Biochemist: The surface in question is a strongly acidic patch on holo-[acyl-carrier-protein] synthase from an unclassified Oleiphilus, perhaps one domain of the full protein. Helices supply Ala17, Leu20, Glu21, Glu25, Leu41, Glu42, Pro46 and Asp47, and loops add Gly24, Ser43 and Asn44. The binder is a nanobody, and both chains are numbered sequentially.
Target sequence: MTVKGIGNDLVEIQRIARSLERYGERFAKRILSPNEFDSFLESNRPDNFLAKRFAVKEAVSKALGTGVSQGITWHDIELAHSVSGQPVAVLHQKAKLKMEEMGAETIHISLSDESGLVSAFAVLS
Starting binder sequence: QVQLQESGGGLVQAGGSLRLSCAASGSINLGIETGWYRQAPGKQRELLASIRQYGSANYADSVKDRFTISRDNAKNTVYLQINSLKPEDTAVYYCNSEYRIGPGVRESYWGQGTQVTVSS

Folding the sequences together gives this model.
């Protein structure tokens, strides 16, 4: 098993909150898939919710070597949770194709938040 | 347990204005959606305006041109600016905030209300 890509991202929750204040829910809608956006609307802490998804999408896009570009959209990378509650990334469309093109079979993510920061880490293998 | 506190009511002459405030006690954040209601003696409680934490405001047609709801997330406070007041606006004004307590489940919390009395 070899590592095909690695990415990380740090996101200040307050920066996300300021963007939400300035641009409203449409900022979240641009970043979040429809399913994620529905969950965002039901979150007691929507700034934290969005910051986590933003960080994961950035980290995964860096692991793919593309960023959110080259046909890969924010909606093509989702944060879901396993039955046990562990964070998992789900890739769709061109993000999934890029992962396959790199010869990667699995994506692993880790997510932490503390002191107003969110850290996300992604490994393709 | 969330406890909401309204303030800013009082006696005002017709044509006047008041700003009502709503916050949760203990520095707890207001919920997903927070709104203002009123109830005049002998009438049903009616929704006036509501606002989501980062969303647009919604207004009842009866007050759309005179009332403005706003939210200050840094202060965890929702305001209702009530302008061009008329005697028929006399009522107890209530704050309501909805919180998610489970998947697809919200719970509403009410304040005790603040009296607005408009004299002619």
């Amino acid at each position: 098993m070899t590592v095909k890509g690695i990415g990380n991202d740090l996101v200040e929750i307050q920066r996300i909150a300021r963007s939400l204040e300035r641009y409203g829910e449409r900022f979240a809608k641009r970043i979040l898939s429809p399913n994620e956006f529905d969950s965002f609307l039901e979150s007691n802490r929507p700034d934290n919710f969005l910051a986590k998804r933003f960080a994961v999408k950035e980290a995964v896009s860096k692991a793919l070597g593309t960023g959110v570009s080259q046909g890969i959209t924010w909606h093509d990378i989702e944060l879901a949770h396993s039955v046990s509650g562990q964070p998992v990334a789900v890739l769709h469309q061109k993000a999934k194709l890029k992962m396959e093109e790199m010869g990667a079979e699995t994506i692993h993510i880790s997510l932490s938040d503390e002191s107003g920061l969110v850290s996300a880490f992604a490994v393709l293998s | 347990q969330v406890q909401l506190q309204e303030s800013g009511g009082g006696l005002v002459q017709a044509g006047g204005s008041l700003r009502l405030s709503c916050a949760a006690s203990g520095s707890i954040n207001l919920g997903i959606e927070t709104g203002w209601y009123r109830q005049a003696p002998g009438k049903q409680r009616e929704l006036l305006a509501s606002i989501r934490q980062y969303g647009s405001a919604n207004y009842a047609d009866s007050v759309k041109d005179r009332f403005t709801i706003s939210r200050d997330n840094a202060k965890n406070t929702v305001y209702l600016q009530i302008n061009s007041l008329k005697p028929e606006d006399t009522a107890v004004y209530y704050c309501n905030s909805e919180y998610r307590i489970g998947p697809g489940v919200r719970e509403s919390y009410w304040g005790q209300g603040t009296q607005v009395t408009v004299s002619s």

Structural biologist: One caution covers everything here: the structures and the verdicts are a prediction model's opinion, and no laboratory has tested them. In the starting model, the binder's Arg52 forms a salt bridge with target Glu25, and Arg106 forms one with Glu42. Binder Tyr54 lies against Leu20, Glu21 and Pro46, while Asn73 hydrogen-bonds to Glu21. Arg100 contacts Glu42 and uses its backbone to hydrogen-bond to Asn44.

Biochemist: The first candidate carries two replacements, Ile32Phe in CDR1 and Gln53Phe in CDR2. Ile32 touches target Glu42 and Ser43, and Gln53 touches Pro46. What happens to binding of the target when the binder carries both?

Structural biologist: Binding probably improves, and by a large margin, so this candidate becomes the parent. Phe32 now rests on Glu42 alone, while Phe53 covers both Asn44 and Pro46. Elsewhere, Tyr54 gains contact and a hydrogen bond with Asp47, and Arg106 lies against Glu42 as well as pairing with it. The broader aromatic surfaces probably help, though the pair can't be credited separately.

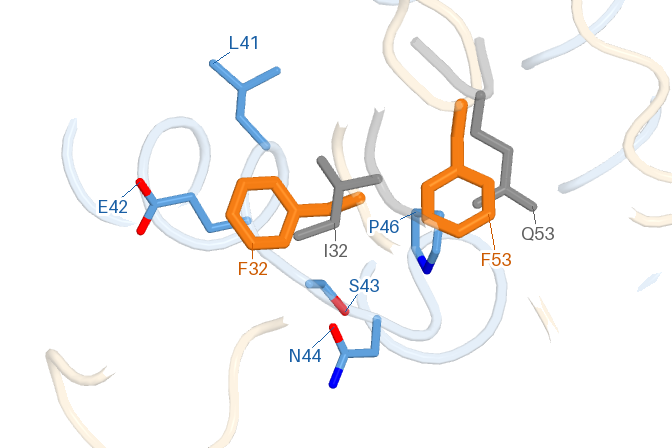
Ile32Phe and Gln53Phe beside target residues Leu41, Glu42, Ser43, Asn44 and Pro46, with old side chains gray, new ones orange and the target blue. In every panel, a dashed line is a polar contact in that particular model; the discussion ignores those that don't recur across predictions.

Biochemist: Next come Phe32Tyr and Tyr99Lys together. Phe32 sits on target Glu42, and Tyr99, in CDR3, only grazes Asn44. Does this variant enhance binding of the binder to the target?

Structural biologist: No, it is predicted to reduce binding severely, and the parent stays. The model no longer finds a placement it trusts, so there are no new contacts to read. Tyr32 adds a polar group and Lys99 swaps an aromatic ring for a charged chain; either could be responsible.

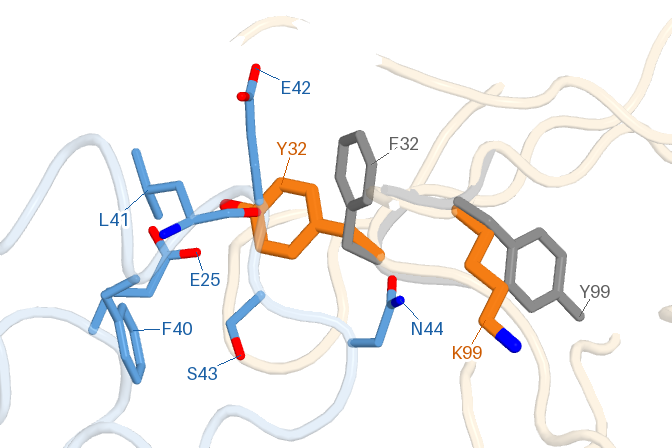
Phe32Tyr and Tyr99Lys, laid onto the earlier design's pose, near target residues Glu25, Phe40, Leu41, Glu42, Ser43 and Asn44.

Biochemist: Phe32Asn changes that CDR1 position alone, where the ring lies against target Glu42. Is binding to the target worse or better?

Structural biologist: Much worse, by prediction, and the parent is kept. The binding pose becomes unreliable. Asn is smaller and polar, so the likely loss is the broad aromatic surface. With only one replacement, the cost belongs to position 32.

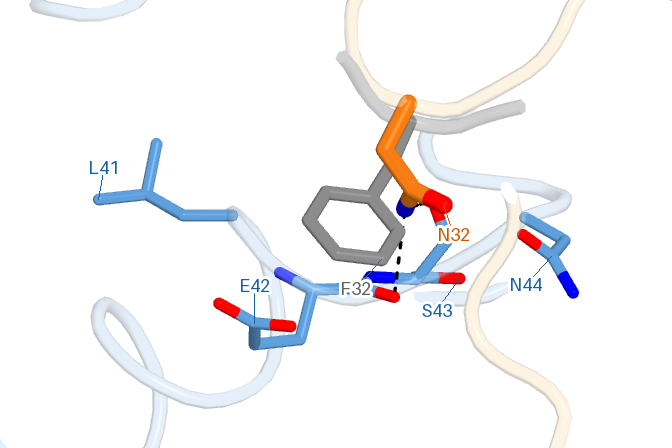
Phe32Asn with target residues Leu41, Glu42, Ser43 and Asn44.

Biochemist: Phe32Glu puts an acid at the same place, again replacing the ring that touches target Glu42. What happens to binding of the target when the binder carries it?

Structural biologist: Binding probably deteriorates sharply, so the parent is unchanged. Again, the model offers no dependable pose. Repulsion is the natural inference: a negative side chain would face the target's own negative Glu42.

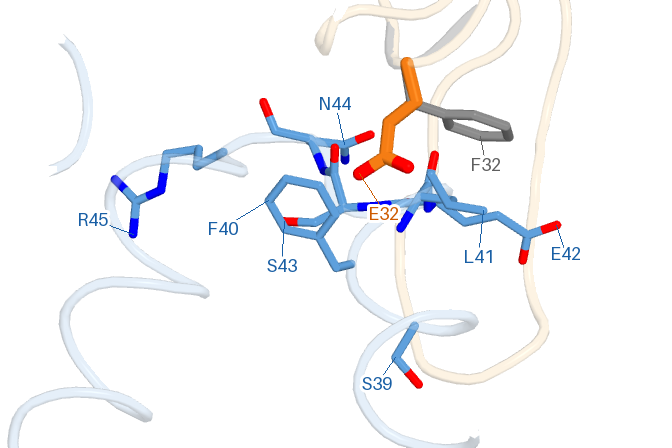
Phe32Glu, laid onto the earlier design's pose, near target residues Ser39 to Arg45.

Biochemist: The following candidate joins Phe53Asn with Tyr99Phe. Phe53 covers target Asn44 and Pro46, while Tyr99 makes its slight contact with Asn44. Does the variant enhance binding of the binder to the target?

Structural biologist: No, it reduces predicted binding by a wide margin, and the parent remains. Neither new residue can be placed with confidence. Asn53 gives up aromatic surface and Phe99 loses a hydroxyl, but this candidate can't tell us which matters more.

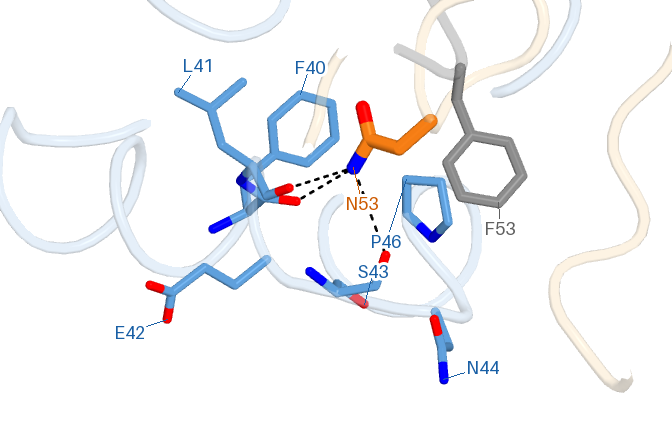
Phe53Asn with target residues Phe40, Leu41, Glu42, Ser43, Asn44 and Pro46.

Biochemist: Tyr99Thr is a single replacement in CDR3, at the residue that just reaches target Asn44. Is binding to the target worse or better with it?

Structural biologist: Far worse, according to the model, so the parent holds. Confidence in the pose disappears. Thr is much smaller and has no ring, yet Tyr99's marginal contact doesn't explain so large a penalty. The position matters more than its contact suggests.

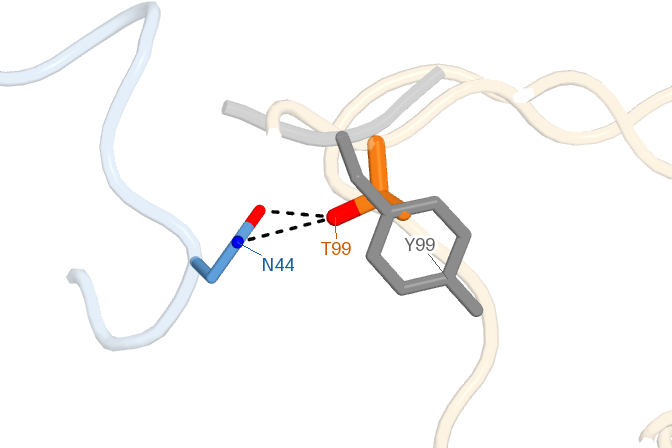
Tyr99Thr with target residue Asn44.

Biochemist: Tyr99Asn tries another small polar residue there, in place of the ring that grazes target Asn44. What happens to binding of the target when the binder carries it?

Structural biologist: Binding probably deteriorates, plainly but less drastically than with Thr99, and the parent stands. This time the pose survives, and Asn99 keeps the light touch on Asn44. What goes missing is binder Arg106's packing against target Glu42. The smaller side chain may support the loop less well, but that is only an inference.

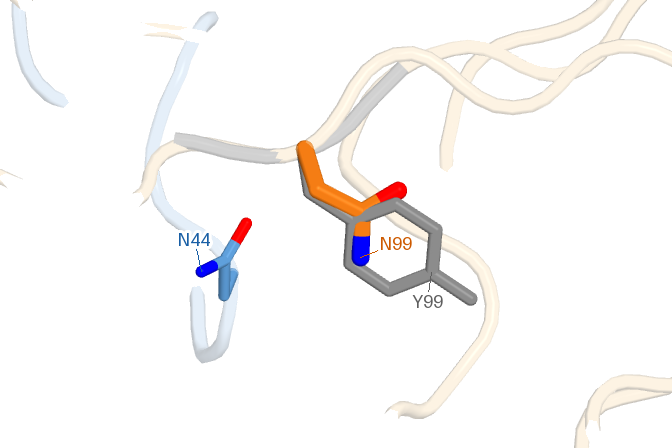
Tyr99Asn with target residue Asn44.

Biochemist: Phe53Asn now appears on its own, replacing the ring that covers target Asn44 and Pro46. Does the variant enhance binding of the binder to the target?

Structural biologist: No, binding is predicted to be plainly weaker, and the parent is retained. Asn53 still meets Pro46 but loses Asn44, while Tyr54 picks up a contact with Gly24. Less nonpolar surface is the likely cost. This isolates a penalty for Phe53Asn, though a milder one than when Tyr99Phe accompanied it.

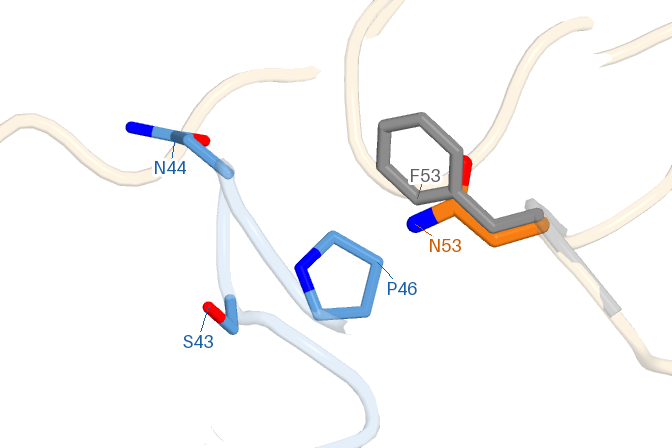
Phe53Asn with target residues Ser43, Asn44 and Pro46.

Biochemist: Phe32Ile comes with Tyr99Leu. The old residues touch target Glu42 and, lightly, Asn44. Is binding to the target worse or better with the pair?

Structural biologist: Worse, the model expects, so the parent carries on. Ile32 reaches both Glu42 and Ser43, Leu99 still brushes Asn44, and Tyr54 gains Gly24. However, Arg106 no longer lies against Glu42. Both replacements trade a flat ring for an aliphatic chain, which may be the problem, but their shares can't be separated.

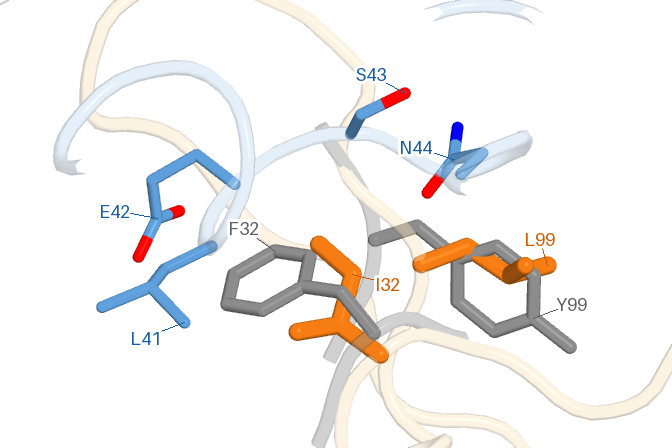
Phe32Ile and Tyr99Leu with target residues Leu41, Glu42, Ser43 and Asn44.

Biochemist: Phe32Arg places a positive charge directly over target Glu42, where the ring now sits. What happens to binding of the target when the binder carries it?

Structural biologist: Binding probably deteriorates, a clear loss though not among the largest, and the parent stays in place. Arg32 does form a salt bridge with Glu42, and its side chain hydrogen-bonds to the backbone of Leu41. Yet Arg106 loses its packing on Glu42. Arg100 and Arg106 already pair with that acid, so a third positive charge may compete more than it contributes.

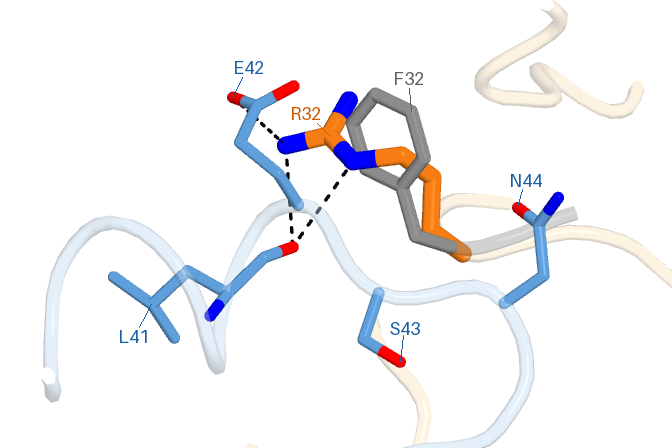
Phe32Arg with target residues Leu41, Glu42, Ser43 and Asn44.

Biochemist: Now Tyr54Arg with Arg100Leu. Tyr54 touches target Leu20, Glu21, Pro46 and Asp47, with a hydrogen bond to Asp47; Arg100 has its salt bridge to Glu42 and backbone hydrogen bond to Asn44. Does the variant enhance binding of the binder to the target?

Structural biologist: No, a severe reduction is predicted, and the parent is kept. No trustworthy pose remains. One replacement removes an aromatic ring and the other a charge that pairs with Glu42, so the blame stays shared.

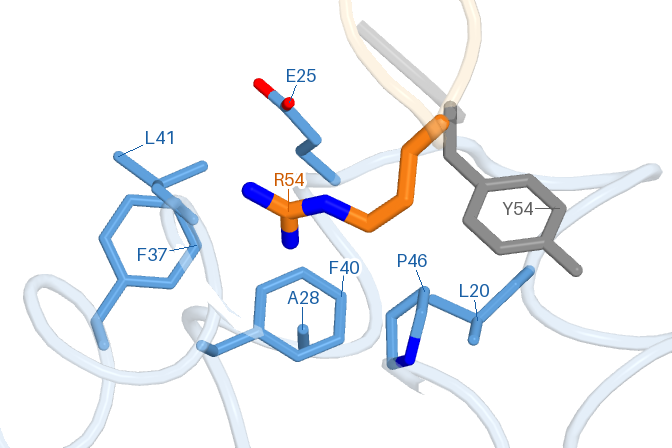
Tyr54Arg, laid onto the earlier design's pose, near target residues Leu20, Glu25, Ala28, Phe37, Phe40, Leu41 and Pro46.

Biochemist: Phe53Ser and Tyr54Phe alter neighbors in CDR2. Phe53 covers target Asn44 and Pro46; Tyr54 has the contacts just described. Is binding to the target worse or better?

Structural biologist: Much worse, on the model's reading, leaving the parent as it was. The interface can't be placed reliably. Ser53 sacrifices nearly all the ring's surface, and Phe54 lacks the hydroxyl needed for Tyr54's side-chain hydrogen bonding. Either loss could contribute.

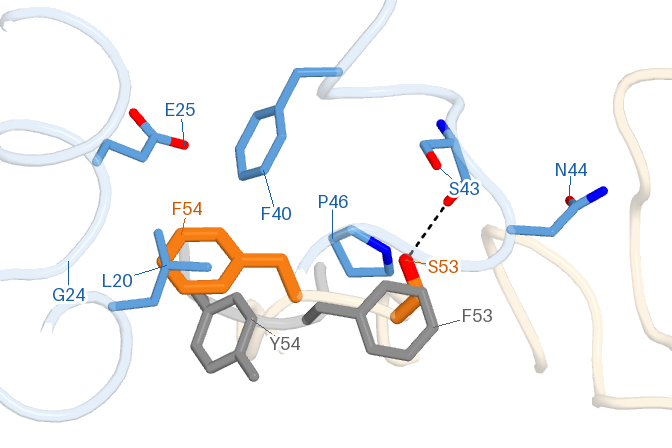
Phe53Ser and Tyr54Phe with target residues including Leu20, Glu25, Asn44 and Pro46.

Biochemist: Tyr54Phe returns, this time with Arg100Tyr. The old pair supplies the hydrogen bond to target Asp47 and the salt bridge to Glu42. What happens to binding of the target when the binder carries both?

Structural biologist: Binding probably deteriorates greatly, and the parent is not displaced. Once more, the pose is too uncertain to interpret. A hydroxyl and a positive charge vanish together, both plausible losses on an acidic surface.

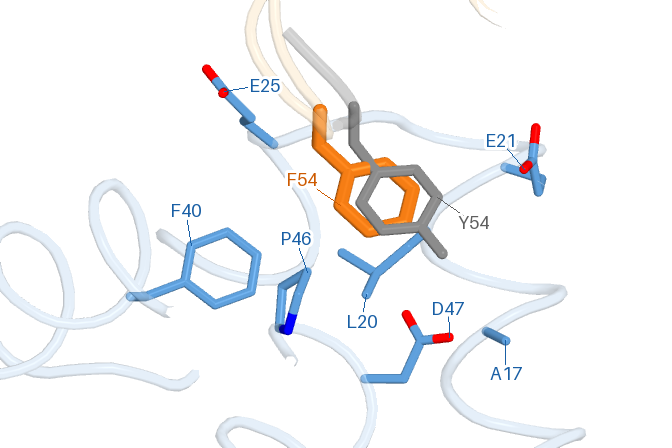
Tyr54Phe, laid onto the earlier design's pose, near target residues Ala17, Leu20, Glu21, Glu25, Phe40, Pro46 and Asp47.

Biochemist: Tyr54Arg with Gly55Asn is next. Tyr54 spans target Leu20, Glu21, Pro46 and Asp47, while Gly55 lies at the edge of Glu25. Does the variant enhance binding of the binder to the target?

Structural biologist: No, predicted binding falls heavily, so the parent survives. The model can't fix the new residues in place. Arg54 brings a charge that might suit nearby acids, but it loses the ring; Asn55 adds bulk where Gly had none. The two effects remain entangled.

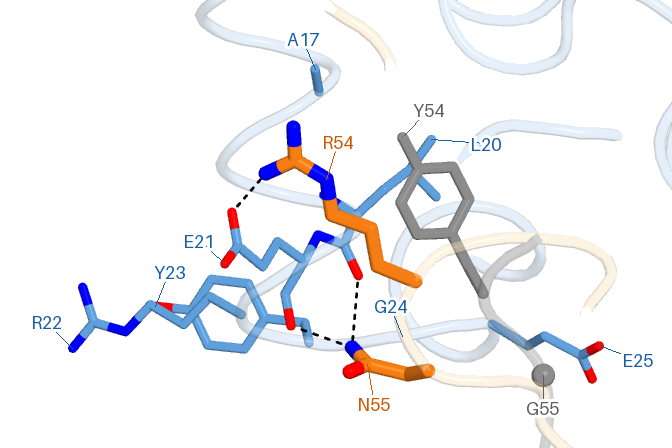
Tyr54Arg and Gly55Asn with target residues Ala17, Leu20, Glu21, Arg22, Tyr23, Gly24 and Glu25.

Biochemist: Glu33Gln neutralizes an acid in CDR1. Glu33 has no steady contact with the target. Is binding to the target worse or better with it?

Structural biologist: Better, by a plain margin in the predictions, and this candidate becomes the parent. Gln33 makes no steady contact either, so the contacts don't explain the gain. One possibility is that removing a negative charge eases longer-range repulsion from this acidic surface.

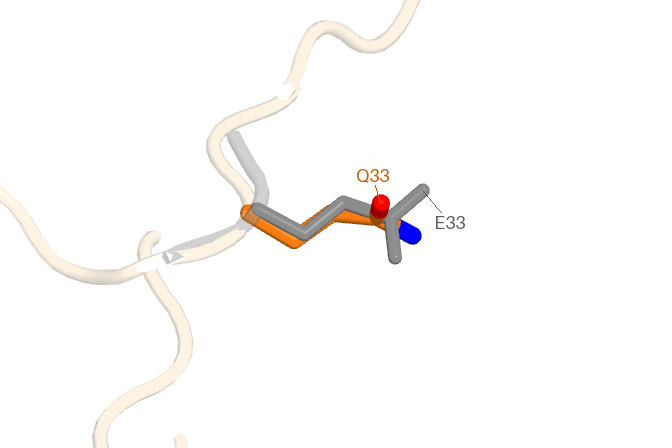
Glu33Gln in the binder, with no target residue close enough to be drawn.

Biochemist: Where does that leave the design?

Structural biologist: This parent is the best overall, predicted to be far better than the start. It carries Ile32Phe, Gln53Phe and Glu33Gln.
Final binder sequence: QVQLQESGGGLVQAGGSLRLSCAASGSINLGFQTGWYRQAPGKQRELLASIRFYGSANYADSVKDRFTISRDNAKNTVYLQINSLKPEDTAVYYCNSEYRIGPGVRESYWGQGTQVTVSS

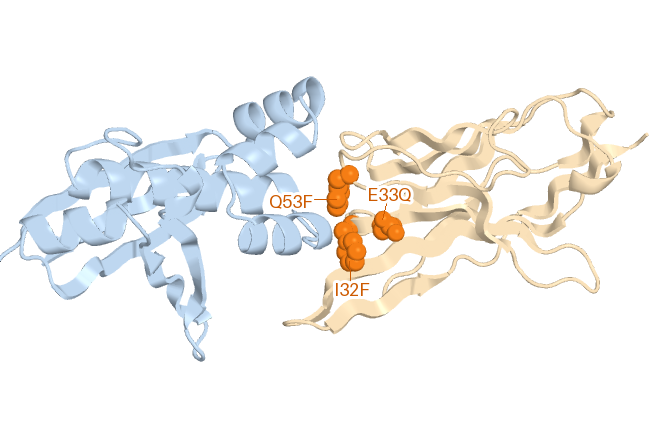
The whole final complex, with the target pale blue, the binder pale orange and the side chains that differ from the start as orange spheres.

Biochemist: What, then, does this target want from a binder?

Structural biologist: The predictions favor aromatic side chains at three places. Position 32 wants Phe over target Glu42: Asn and Glu fail badly alone, and Arg is costly despite its salt bridge. Position 53 wants Phe across Asn44 and Pro46, since Asn alone is worse. At 54, Tyr is the safest choice, because every candidate lacking it fares far worse, though always with a second replacement.

Tyr99 also deserves keeping: Thr and Asn are each harmful alone, for reasons its faint contact doesn't reveal.

Around the rings, positive charge suits the acids. Arg52 pairs with Glu25, and Arg100 and Arg106 with Glu42. Replacing Arg100 coincides with large losses, but never in isolation; Arg52, Arg106 and Asn73, which hydrogen-bonds to Glu21, are untested. Gly55, whose backbone hydrogen-bonds to Glu25 in the final model, is best left alone, with the same doubt about its paired replacement.

What to avoid is negative charge facing Glu42, small polar residues in place of the rings, and the assumption that an added salt bridge must pay. Neutral Gln at 33 is favored over Glu, even without a contact to explain it.